User: What chemical problem does this site pose for a binder?

Expert: The target, an EthD domain-containing protein from Diaporthales, presents a helical stretch, a loop and a strand. A partner has to cover greasy side chains there while accommodating nearby charges and polar backbone. The structures and outcomes discussed here come from computation, not measurement, so real binding may differ.

User: Here are the target and a 69-residue minibinder.

Target: MASTTSHVTVLYPNKEGYKFDMDYYLKKHMPLVQDKWGSFGLKQYYVTDLRGEDQPYTVTCTLVWEGGLEGFAKGVEAAGAEVMGDVSNFSSEQPLLIKGSVVGTMN

Starting binder: DPDANYSLKQLRWYYNFLMQQMEQAEWSYERRRERGEEDDEELLEEYEREKRSYERMMRRAMRQMRRLQ

Here is the predicted structure of the unmutated complex.
């Protein structure tokens, strides 16, 4: 069966008084994520800055998984404590994760 | 033990993440079962495997938190 691409999108809530350290996120956290999860199928990520807008979320990160969500599950088992435990170093808020298969792209 | 060096705060954040993932897995299972588009036995097996994995990770994290008190 051919591999499918999936997304895991991480959403940090826009709560009054929130704190989010974007410099740490880009320079420390995301390199850690890539280091720990690249071998499980994480092929790309996109960090989007939503701050300064009146939106329900402040920052999002879409993680692109080649081979489906099984790689994400294995990554969590292997290094989830390290990756998810690191969130406290840059965010006052627990993120929400949403997950799904990519079923359409631009040709 | 590679997890022995985590702070109590880091372990609490990890534990909360695992709880959220397990809750989401149960919600997803219930919705997929109600849709009736997948084999019920295969769906249940997938869900129970995922649930057991999160439970194992949560027990490990809890043991580490107890050691740090």
């Amino acid at each position: 069966m051919a591999s499918t691409t999936s997304h895991v999108t991480v959403l940090y809530p826009n709560k009054e008084g929130y704190k989010f350290d974007m410099d740490y996120y880009l320079k420390k956290h995301m390199p850690l994520v890539q280091d720990k999860w690249g071998s499980f199928g994480l092929k790309q990520y996109y960090v989007t800055d939503l701050r300064g807008e009146d939106q329900p979320y402040t920052v999002t990160c879409t993680l692109v998984w080649e081979g489906g969500l099984e790689g994400f599950a294995k990554g969590v088992e292997a290094a989830g404590a390290e990756v998810m435990g690191d969130v406290s170093n840059f965010s006052s808020e627990q993120p929400l994760l949403i997950k799904g298969s990519v079923v359409g792209t631009m040709n | 033990d590679p997890d022995a060096n985590y702070s109590l705060k880091q372990l609490r954040w990890y534990y909360n993440f695992l709880m959220q993932q397990m809750e989401q897995a149960e919600w997803s299972y219930e919705r997929r079962r109600e849709r009736g588009e997948e084999d019920d036995e295969e769906l249940l097996e997938e869900y129970e495997r995922e649930k057991r994995s999160y439970e194992r990770m949560m027990r490990r994290a809890m043991r580490q938190m107890r050691r740090l008190q």

Each step changes the running best, initially this binder. First comes W13N+N16L, in its first helix. Trp13 lies against target Val87, Ser88, Glu93 and Gln94, with a backbone hydrogen bond to Gln94, which binder Asn16 only grazes. How would you characterise the outcome?

Expert: Predicted binding is greatly impaired. Asn13 makes just a hydrogen bond to target Ser88, and Leu16 still only grazes Gln94. Losing the broad ring is the likely cause, though the changes are not separated.

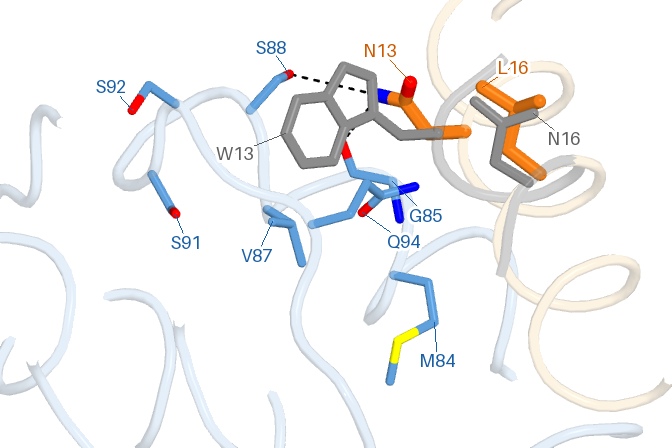
W13N+N16L near target Val87, Ser88 and Gln94, with old side chains gray, new ones orange and target residues blue. Only one of the repeated predictions is pictured each time, with dashes for its possible hydrogen bonds; the text goes by what most predictions agree on, which may be fewer bonds.

User: L18V shortens a first-helix leucine that brushes target Val76. Is binding increased, decreased or unchanged?

Expert: Decreased, in the prediction. Val18 has no lasting target contact. So faint a lost touch hardly explains the result; valine's poorer fit to helices may contribute.

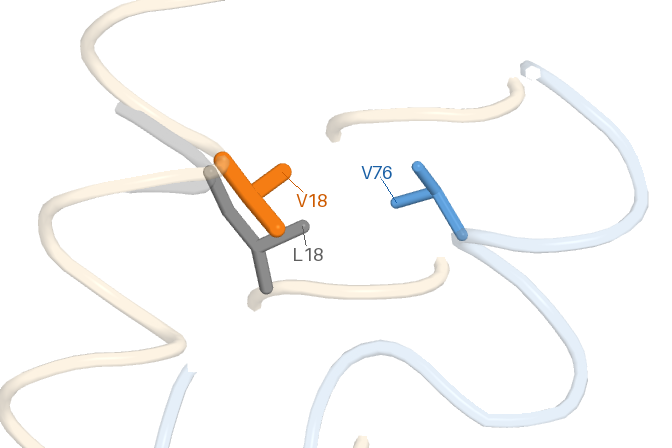
L18V beside target Val76.

User: In the same helix, Tyr14 covers target Gly80 and Ala81, and Gln21 hydrogen-bonds to target Lys99. How does Y14M+Q21V stack up against the running best?

Expert: It is predicted to fall far behind. Met14 keeps both contacts and adds target Val76, while Val21 barely reaches Phe72 and Leu97. Binder Gln20 gains a bond to the backbone of target Pro95, but neither position 21 nor Gln24 now bonds to Lys99. Losing those bonds or the flat ring could be responsible.

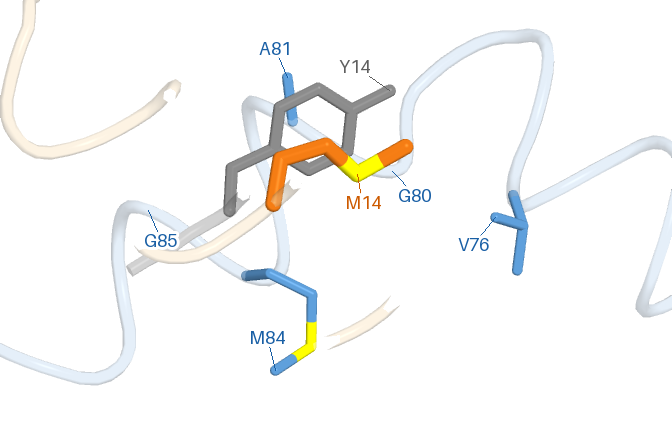
Y14M near target Val76, Gly80 and Ala81.

User: Y14E+N16D replaces that same tyrosine and the asparagine at the edge of target Gln94. Should it bind worse?

Expert: Yes, far worse by prediction. Glu14 only skims target Ala81 and Gly85, and Asp16 skims Gln94. The binder shifts, gaining contacts around target Gln94 and Pro95 while its Tyr6 and Lys9 lose theirs. Two added acids probably suit this already acidic surface poorly.

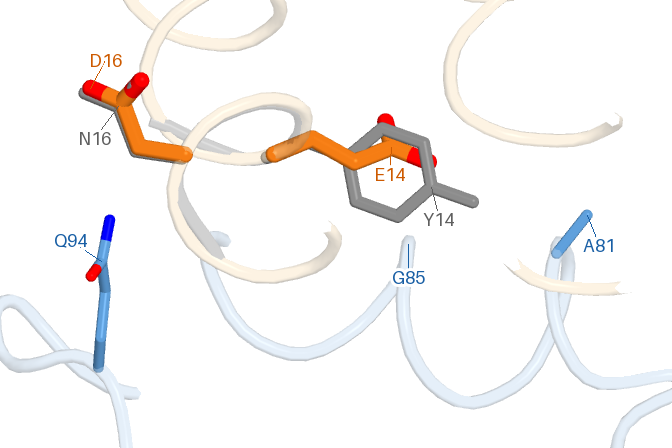
Y14E+N16D near target Ala81, Gly85 and Gln94, with the old binder laid onto the new pose.

User: Tyr6, in the binder's opening loop, rests on target Ala81 and Glu82, and Leu18 brushes Val76. Is Y6K+L18V worth it?

Expert: Probably not; binding is predicted to fall. Neither new residue holds a target contact, and binder Met57 loses target Val76. Since L18V alone also sets binding back in the model, the lysine's share is unclear.

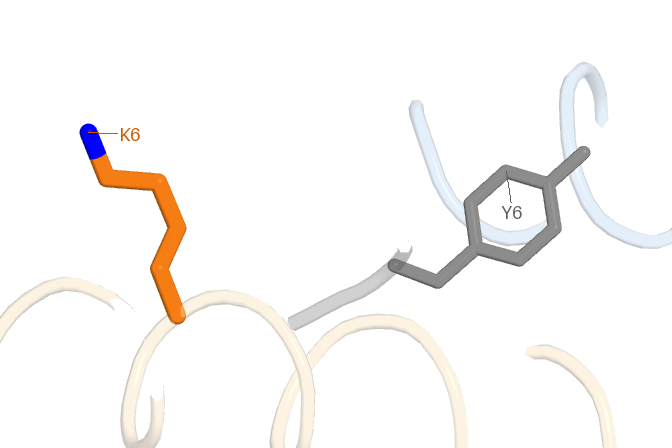
Y6K, with the old binder laid onto the new pose and no target residue close enough to draw.

User: D1S+Y6F changes the terminal Asp1, which has no stable target contact, and that same tyrosine. Stronger or weaker?

Expert: Stronger, as modelled, so this becomes the running best. Ser1 hydrogen-bonds to target Glu82, and Phe6 keeps the contacts with Ala81 and Glu82. Removing a negative charge near a glutamate may help, but neither change is tested alone.

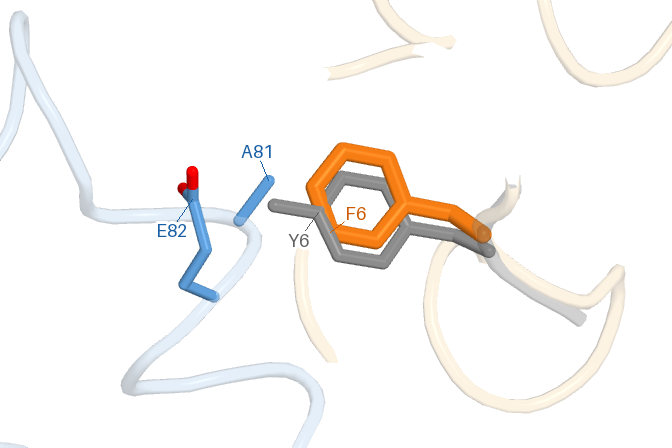
Y6F against target Ala81 and Glu82.

User: Phe17, in the first helix, sits against target Val76, Met84 and Leu97. What outcome does F17R give?

Expert: Severely impaired binding is predicted, and the variant cannot be placed on the target with confidence. Arginine presumably fails because it brings a charge into a hydrophobic patch.

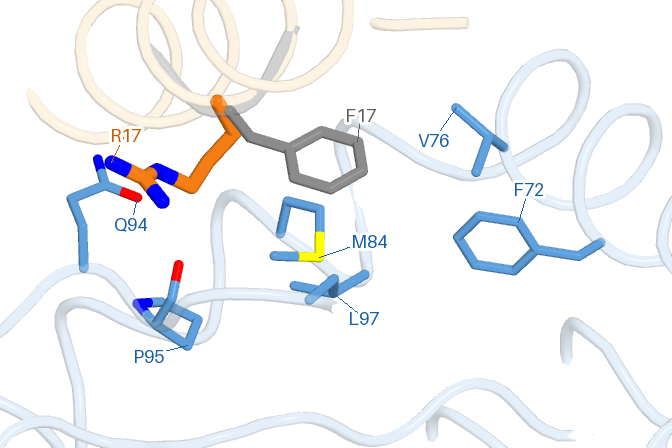
F17R near target Val76, Met84 and Leu97, with the variant laid onto the earlier design's pose.

User: In the running best, Trp13 touches target Val87, Ser88, Ser92, Glu93 and Gln94. How would you classify binding after W13F?

Expert: Increased, by prediction, and the change is carried forward. Phe13 gives up Ser92 but keeps the rest, including the backbone bond to Gln94. Binder Asn16, Phe17 and Gln20 gain packing against target Gln94, Phe72 and Leu96, respectively. The smaller ring may let the helix settle more snugly.

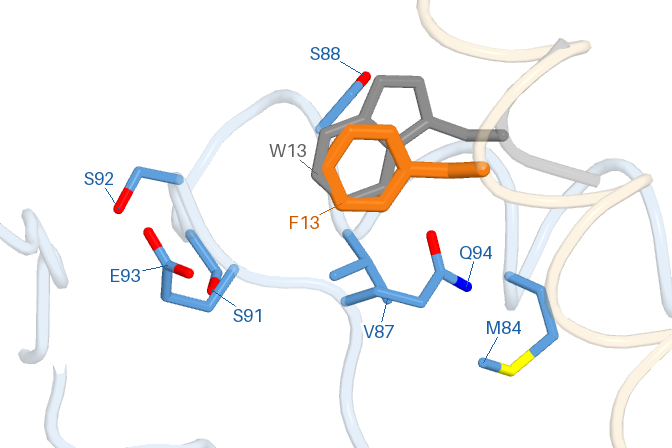
W13F among target Val87, Ser88, Glu93 and Gln94.

User: Asn5, in the opening loop, makes no regular contact with the target. Where does N5G stand against the running best?

Expert: Roughly level in predicted binding, so Asn5 stays. Gly5 is also out of contact, which probably explains the indifference.

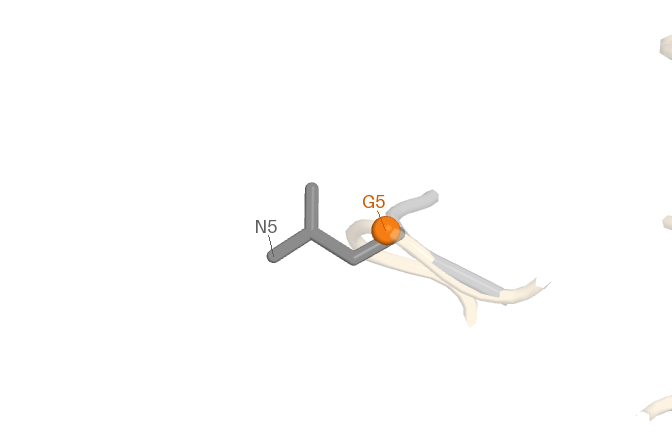
N5G, with no target residue close enough to draw.

User: Gln21 bonds to target Lys99, while Leu44, in the second helix, stays off the target. Should Q21L+L44Y bind worse?

Expert: No, it should bind about the same, and it is not kept. Tyr44 stays clear, while Leu21 trades the bond for packing on target Phe72, Val76 and Leu97. Binder Phe17 swaps Phe72 and Val76 for Val87 and Pro95, and Tyr14 gains target Met84. The gains and losses appear to cancel.

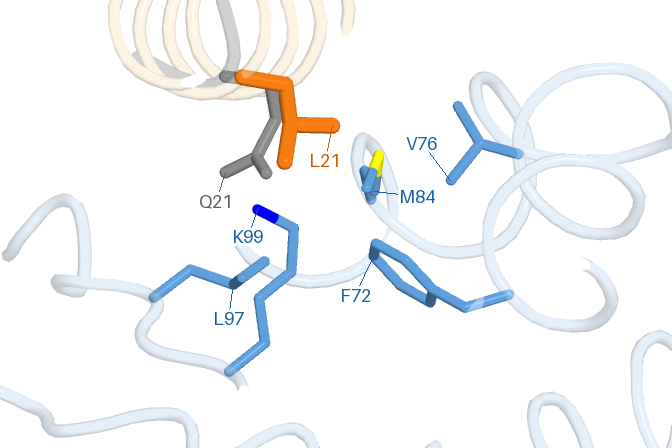
Q21L near target Phe72, Val76, Leu97 and Lys99.

User: Lys9, in the first helix, leans on target Ser88. Is K9I worth making?

Expert: Not for binding; no real difference is expected, and Lys9 stays. Ile9 meets the same serine, suggesting that this contact needs no charge.

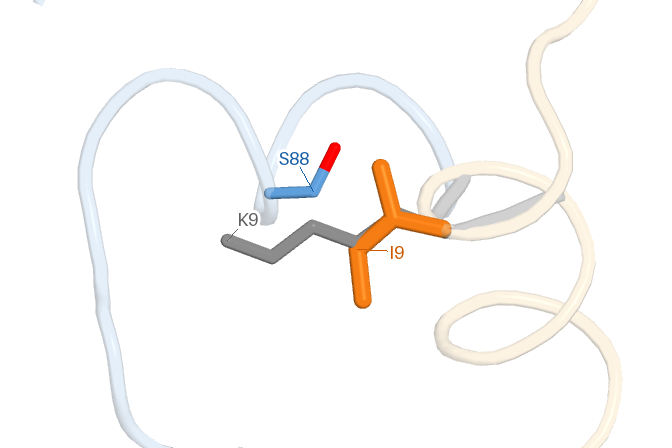
K9I beside target Ser88.

User: Y47F removes a hydroxyl from a second-helix residue with no settled target contact. Stronger or weaker?

Expert: Neither; the predictions are about equal, so Tyr47 remains. Phe47 is likewise outside the interface.

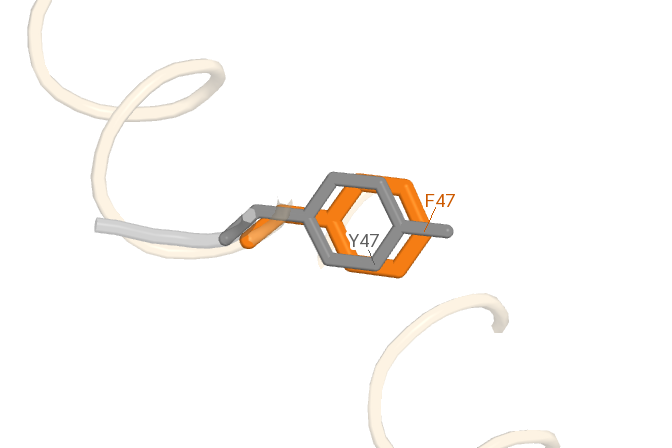
Y47F, with no target residue near enough to show.

User: Phe13 spans target Val87, Ser88, Glu93 and Gln94, and Asn16 now lies against Gln94. How does F13M+N16G turn out?

Expert: Predicted binding is impaired. Met13 retains Val87, Ser88 and Gln94 but loses Glu93 and the backbone bond. Gly16 makes a backbone bond to Gln94 in place of packing. A flexible chain may fill the space less well than a ring, and glycine may loosen the helix.

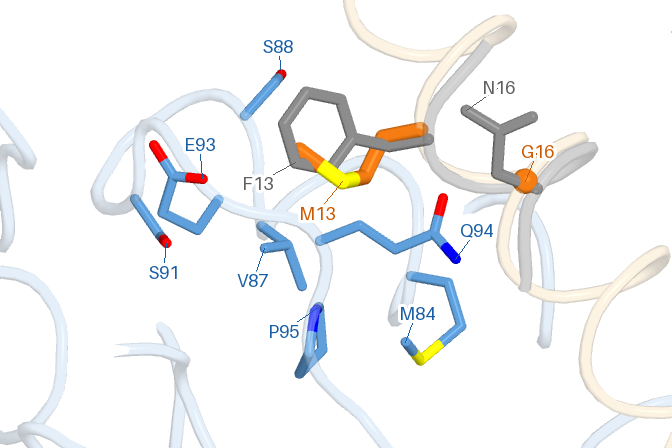
F13M+N16G near target Val87, Ser88, Glu93 and Gln94.

User: F6Y+Q21L restores the tyrosine over target Ala81 and Glu82 and replaces the glutamine bonded to Lys99. Does binding rise, fall or hold?

Expert: It is predicted to hold about steady, and the running best stands. Tyr6 keeps both contacts. Leu21 again meets target Phe72, Val76 and Leu97, with the same rearrangement of binder Tyr14 and Phe17. Either ring seems acceptable at position 6.

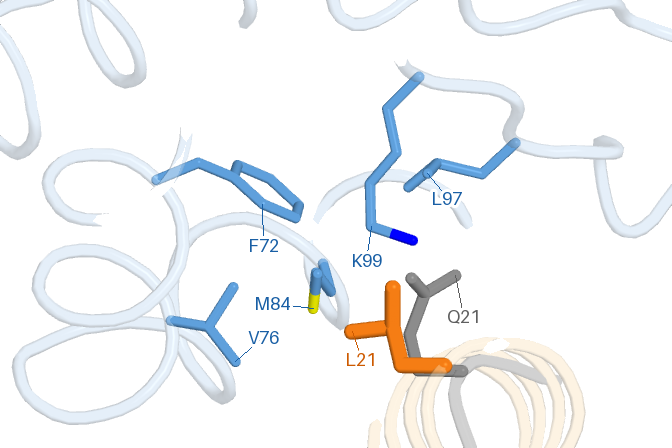
Q21L among target Phe72, Val76 and Leu97.

User: How does Q21L alone compare, replacing the Lys99-bonded glutamine and nothing else?

Expert: Roughly level in the model, so Gln21 stays. Leu21 lies against target Phe72, Val76, Leu97 and Lys99, and binder Tyr14 and Phe17 change contacts as before. Leucine apparently takes over surface that Phe17 already covered, for little net gain. The comparison also suggests that L44Y and F6Y matter little.

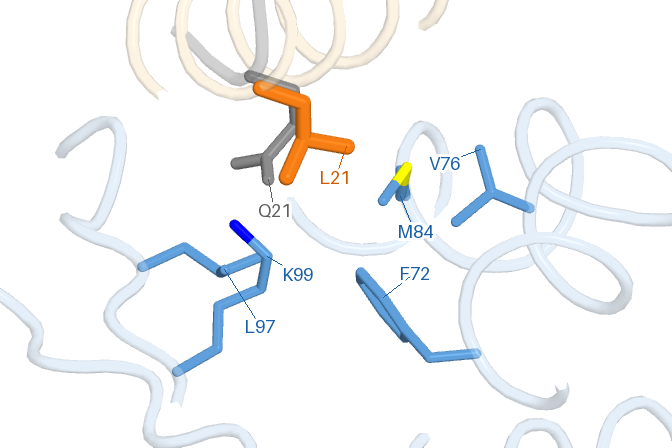
Q21L on its own, beside target Phe72, Val76, Leu97 and Lys99.

User: Phe17 contacts target Phe72, Val76, Met84 and Leu97. Gln20, a helical turn along, touches target Leu96 and bonds to the backbone of Pro95 and Leu97. Should F17L+Q20K bind worse?

Expert: Yes, it is expected to. Leu17 reaches only Met84 and Pro95, and Lys20 just brushes Gln94. Binder Tyr14 and Gln21 pick up some packing, but Asn16 loses its hold on target Gln94 and Gln24 its bond to Lys99. Leucine probably underfills the patch, and lysine cannot both donate and accept hydrogen bonds as an amide can. Either could account for the drop.

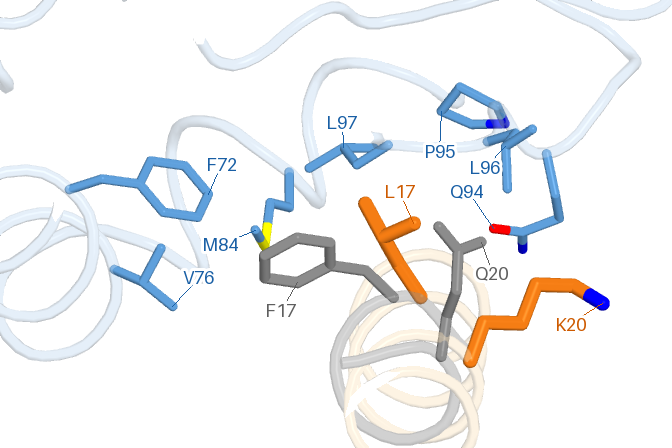
F17L+Q20K near target Met84, Pro95, Leu96 and Leu97.

User: Gln10, in the first helix, rests on target Gly85, and Phe13 covers the stretch from Val87 to Gln94. Is Q10E+F13N worthwhile?

Expert: Probably not; a steep fall in binding is predicted. Glu10 keeps Gly85, but Asn13 again has only a bond to Ser88. Binder Asn16 trades packing for a backbone bond to target Gln94, and Phe17 loses Phe72. Both variants with Asn13 fare very poorly, which points to the missing ring without clearing the glutamate.

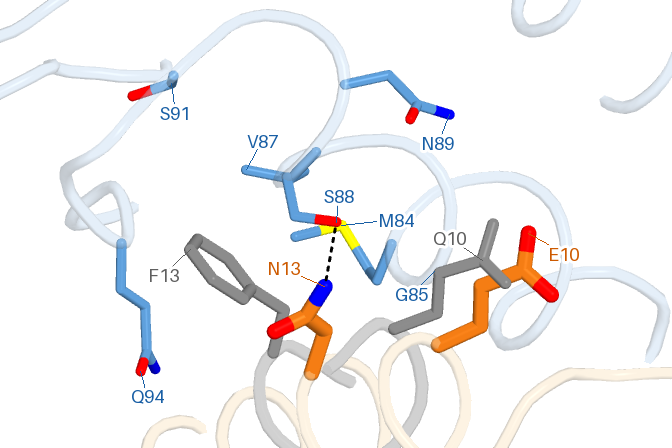
Q10E+F13N near target Gly85, Val87, Ser88 and Gln94.

User: K9V shortens the lysine lying on target Ser88. Stronger or weaker?

Expert: Neither; predicted binding is about equal, and Lys9 is retained. Val9 keeps the contact, as isoleucine does, so this position seems tolerant.

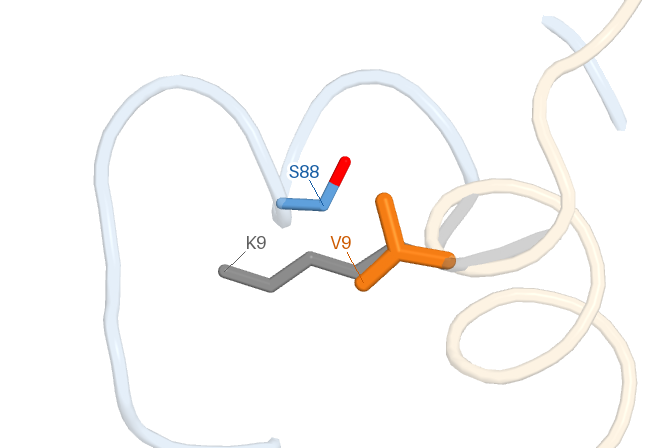
K9V beside target Ser88.

User: F13I+Q24P replaces the ring over target Val87, Ser88, Glu93 and Gln94, along with a first-helix glutamine bonded to target Lys99 and the Leu97 backbone. What is the outcome?

Expert: Predicted binding is heavily impaired, with no reliable placement on the target. Proline cannot make glutamine's side-chain bonds and tends to break helices, while isoleucine lacks the flat ring. Their shares cannot be separated.

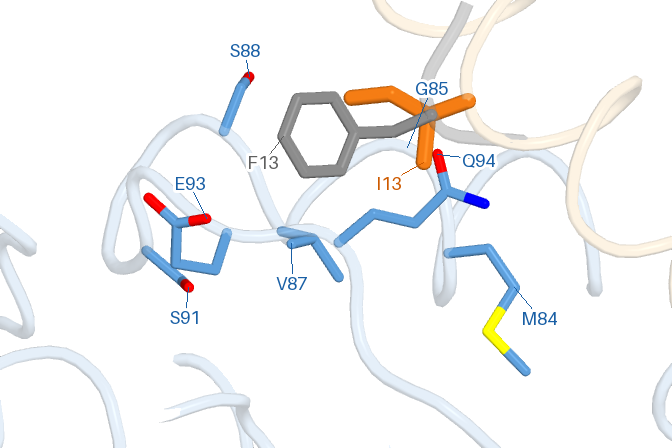
F13I near target Val87, Ser88, Glu93 and Gln94.

User: Which design comes out best overall?

Expert: The one carrying D1S+Y6F+W13F. It is predicted to bind far better than the starting binder, with a confidently modelled interface.

Final binder: SPDANFSLKQLRFYYNFLMQQMEQAEWSYERRRERGEEDDEELLEEYEREKRSYERMMRRAMRQMRRLQ

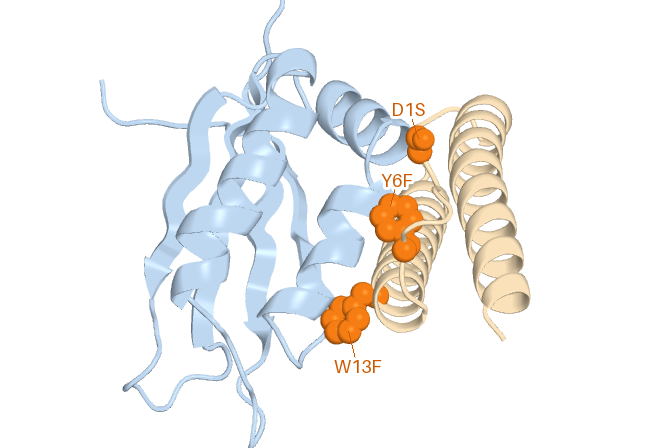
The final complex, with the target pale blue, the binder pale orange and side chains that differ from the start as orange spheres.

User: What does this target want from a binder?

Expert: The predictions favor a row of aromatic rings along the first helix. Phe17 covers target Phe72, Val76, Met84 and Leu97. Position 13 fits between Val87 and Gln94, where phenylalanine does better than tryptophan. Tyr14 lies over Gly80 and Ala81, though its role is never isolated. In the opening loop, either phenylalanine or tyrosine serves at position 6. Ser1 may help, but its bond to target Glu82 is absent from the final model.

Beside the rings, binder Gln20 and Gln24 offer amides to the target backbone at Pro95 and Leu97, and Gln21 and Gln24 bond to Lys99. Leucine does about as well at 21. From the second helix, Arg56 pairs with target Glu77 and Met57 touches Val76 and Glu77, both untested. Positions 5, 9, 44 and 47 tolerate the changes tried.

The predictions argue against arginine at 17 and valine at 18. From paired changes, and so less certainly, they also discourage giving up the rings at 13, 14 or 17, adding acids to the binding face, and putting glycine or proline into the first helix.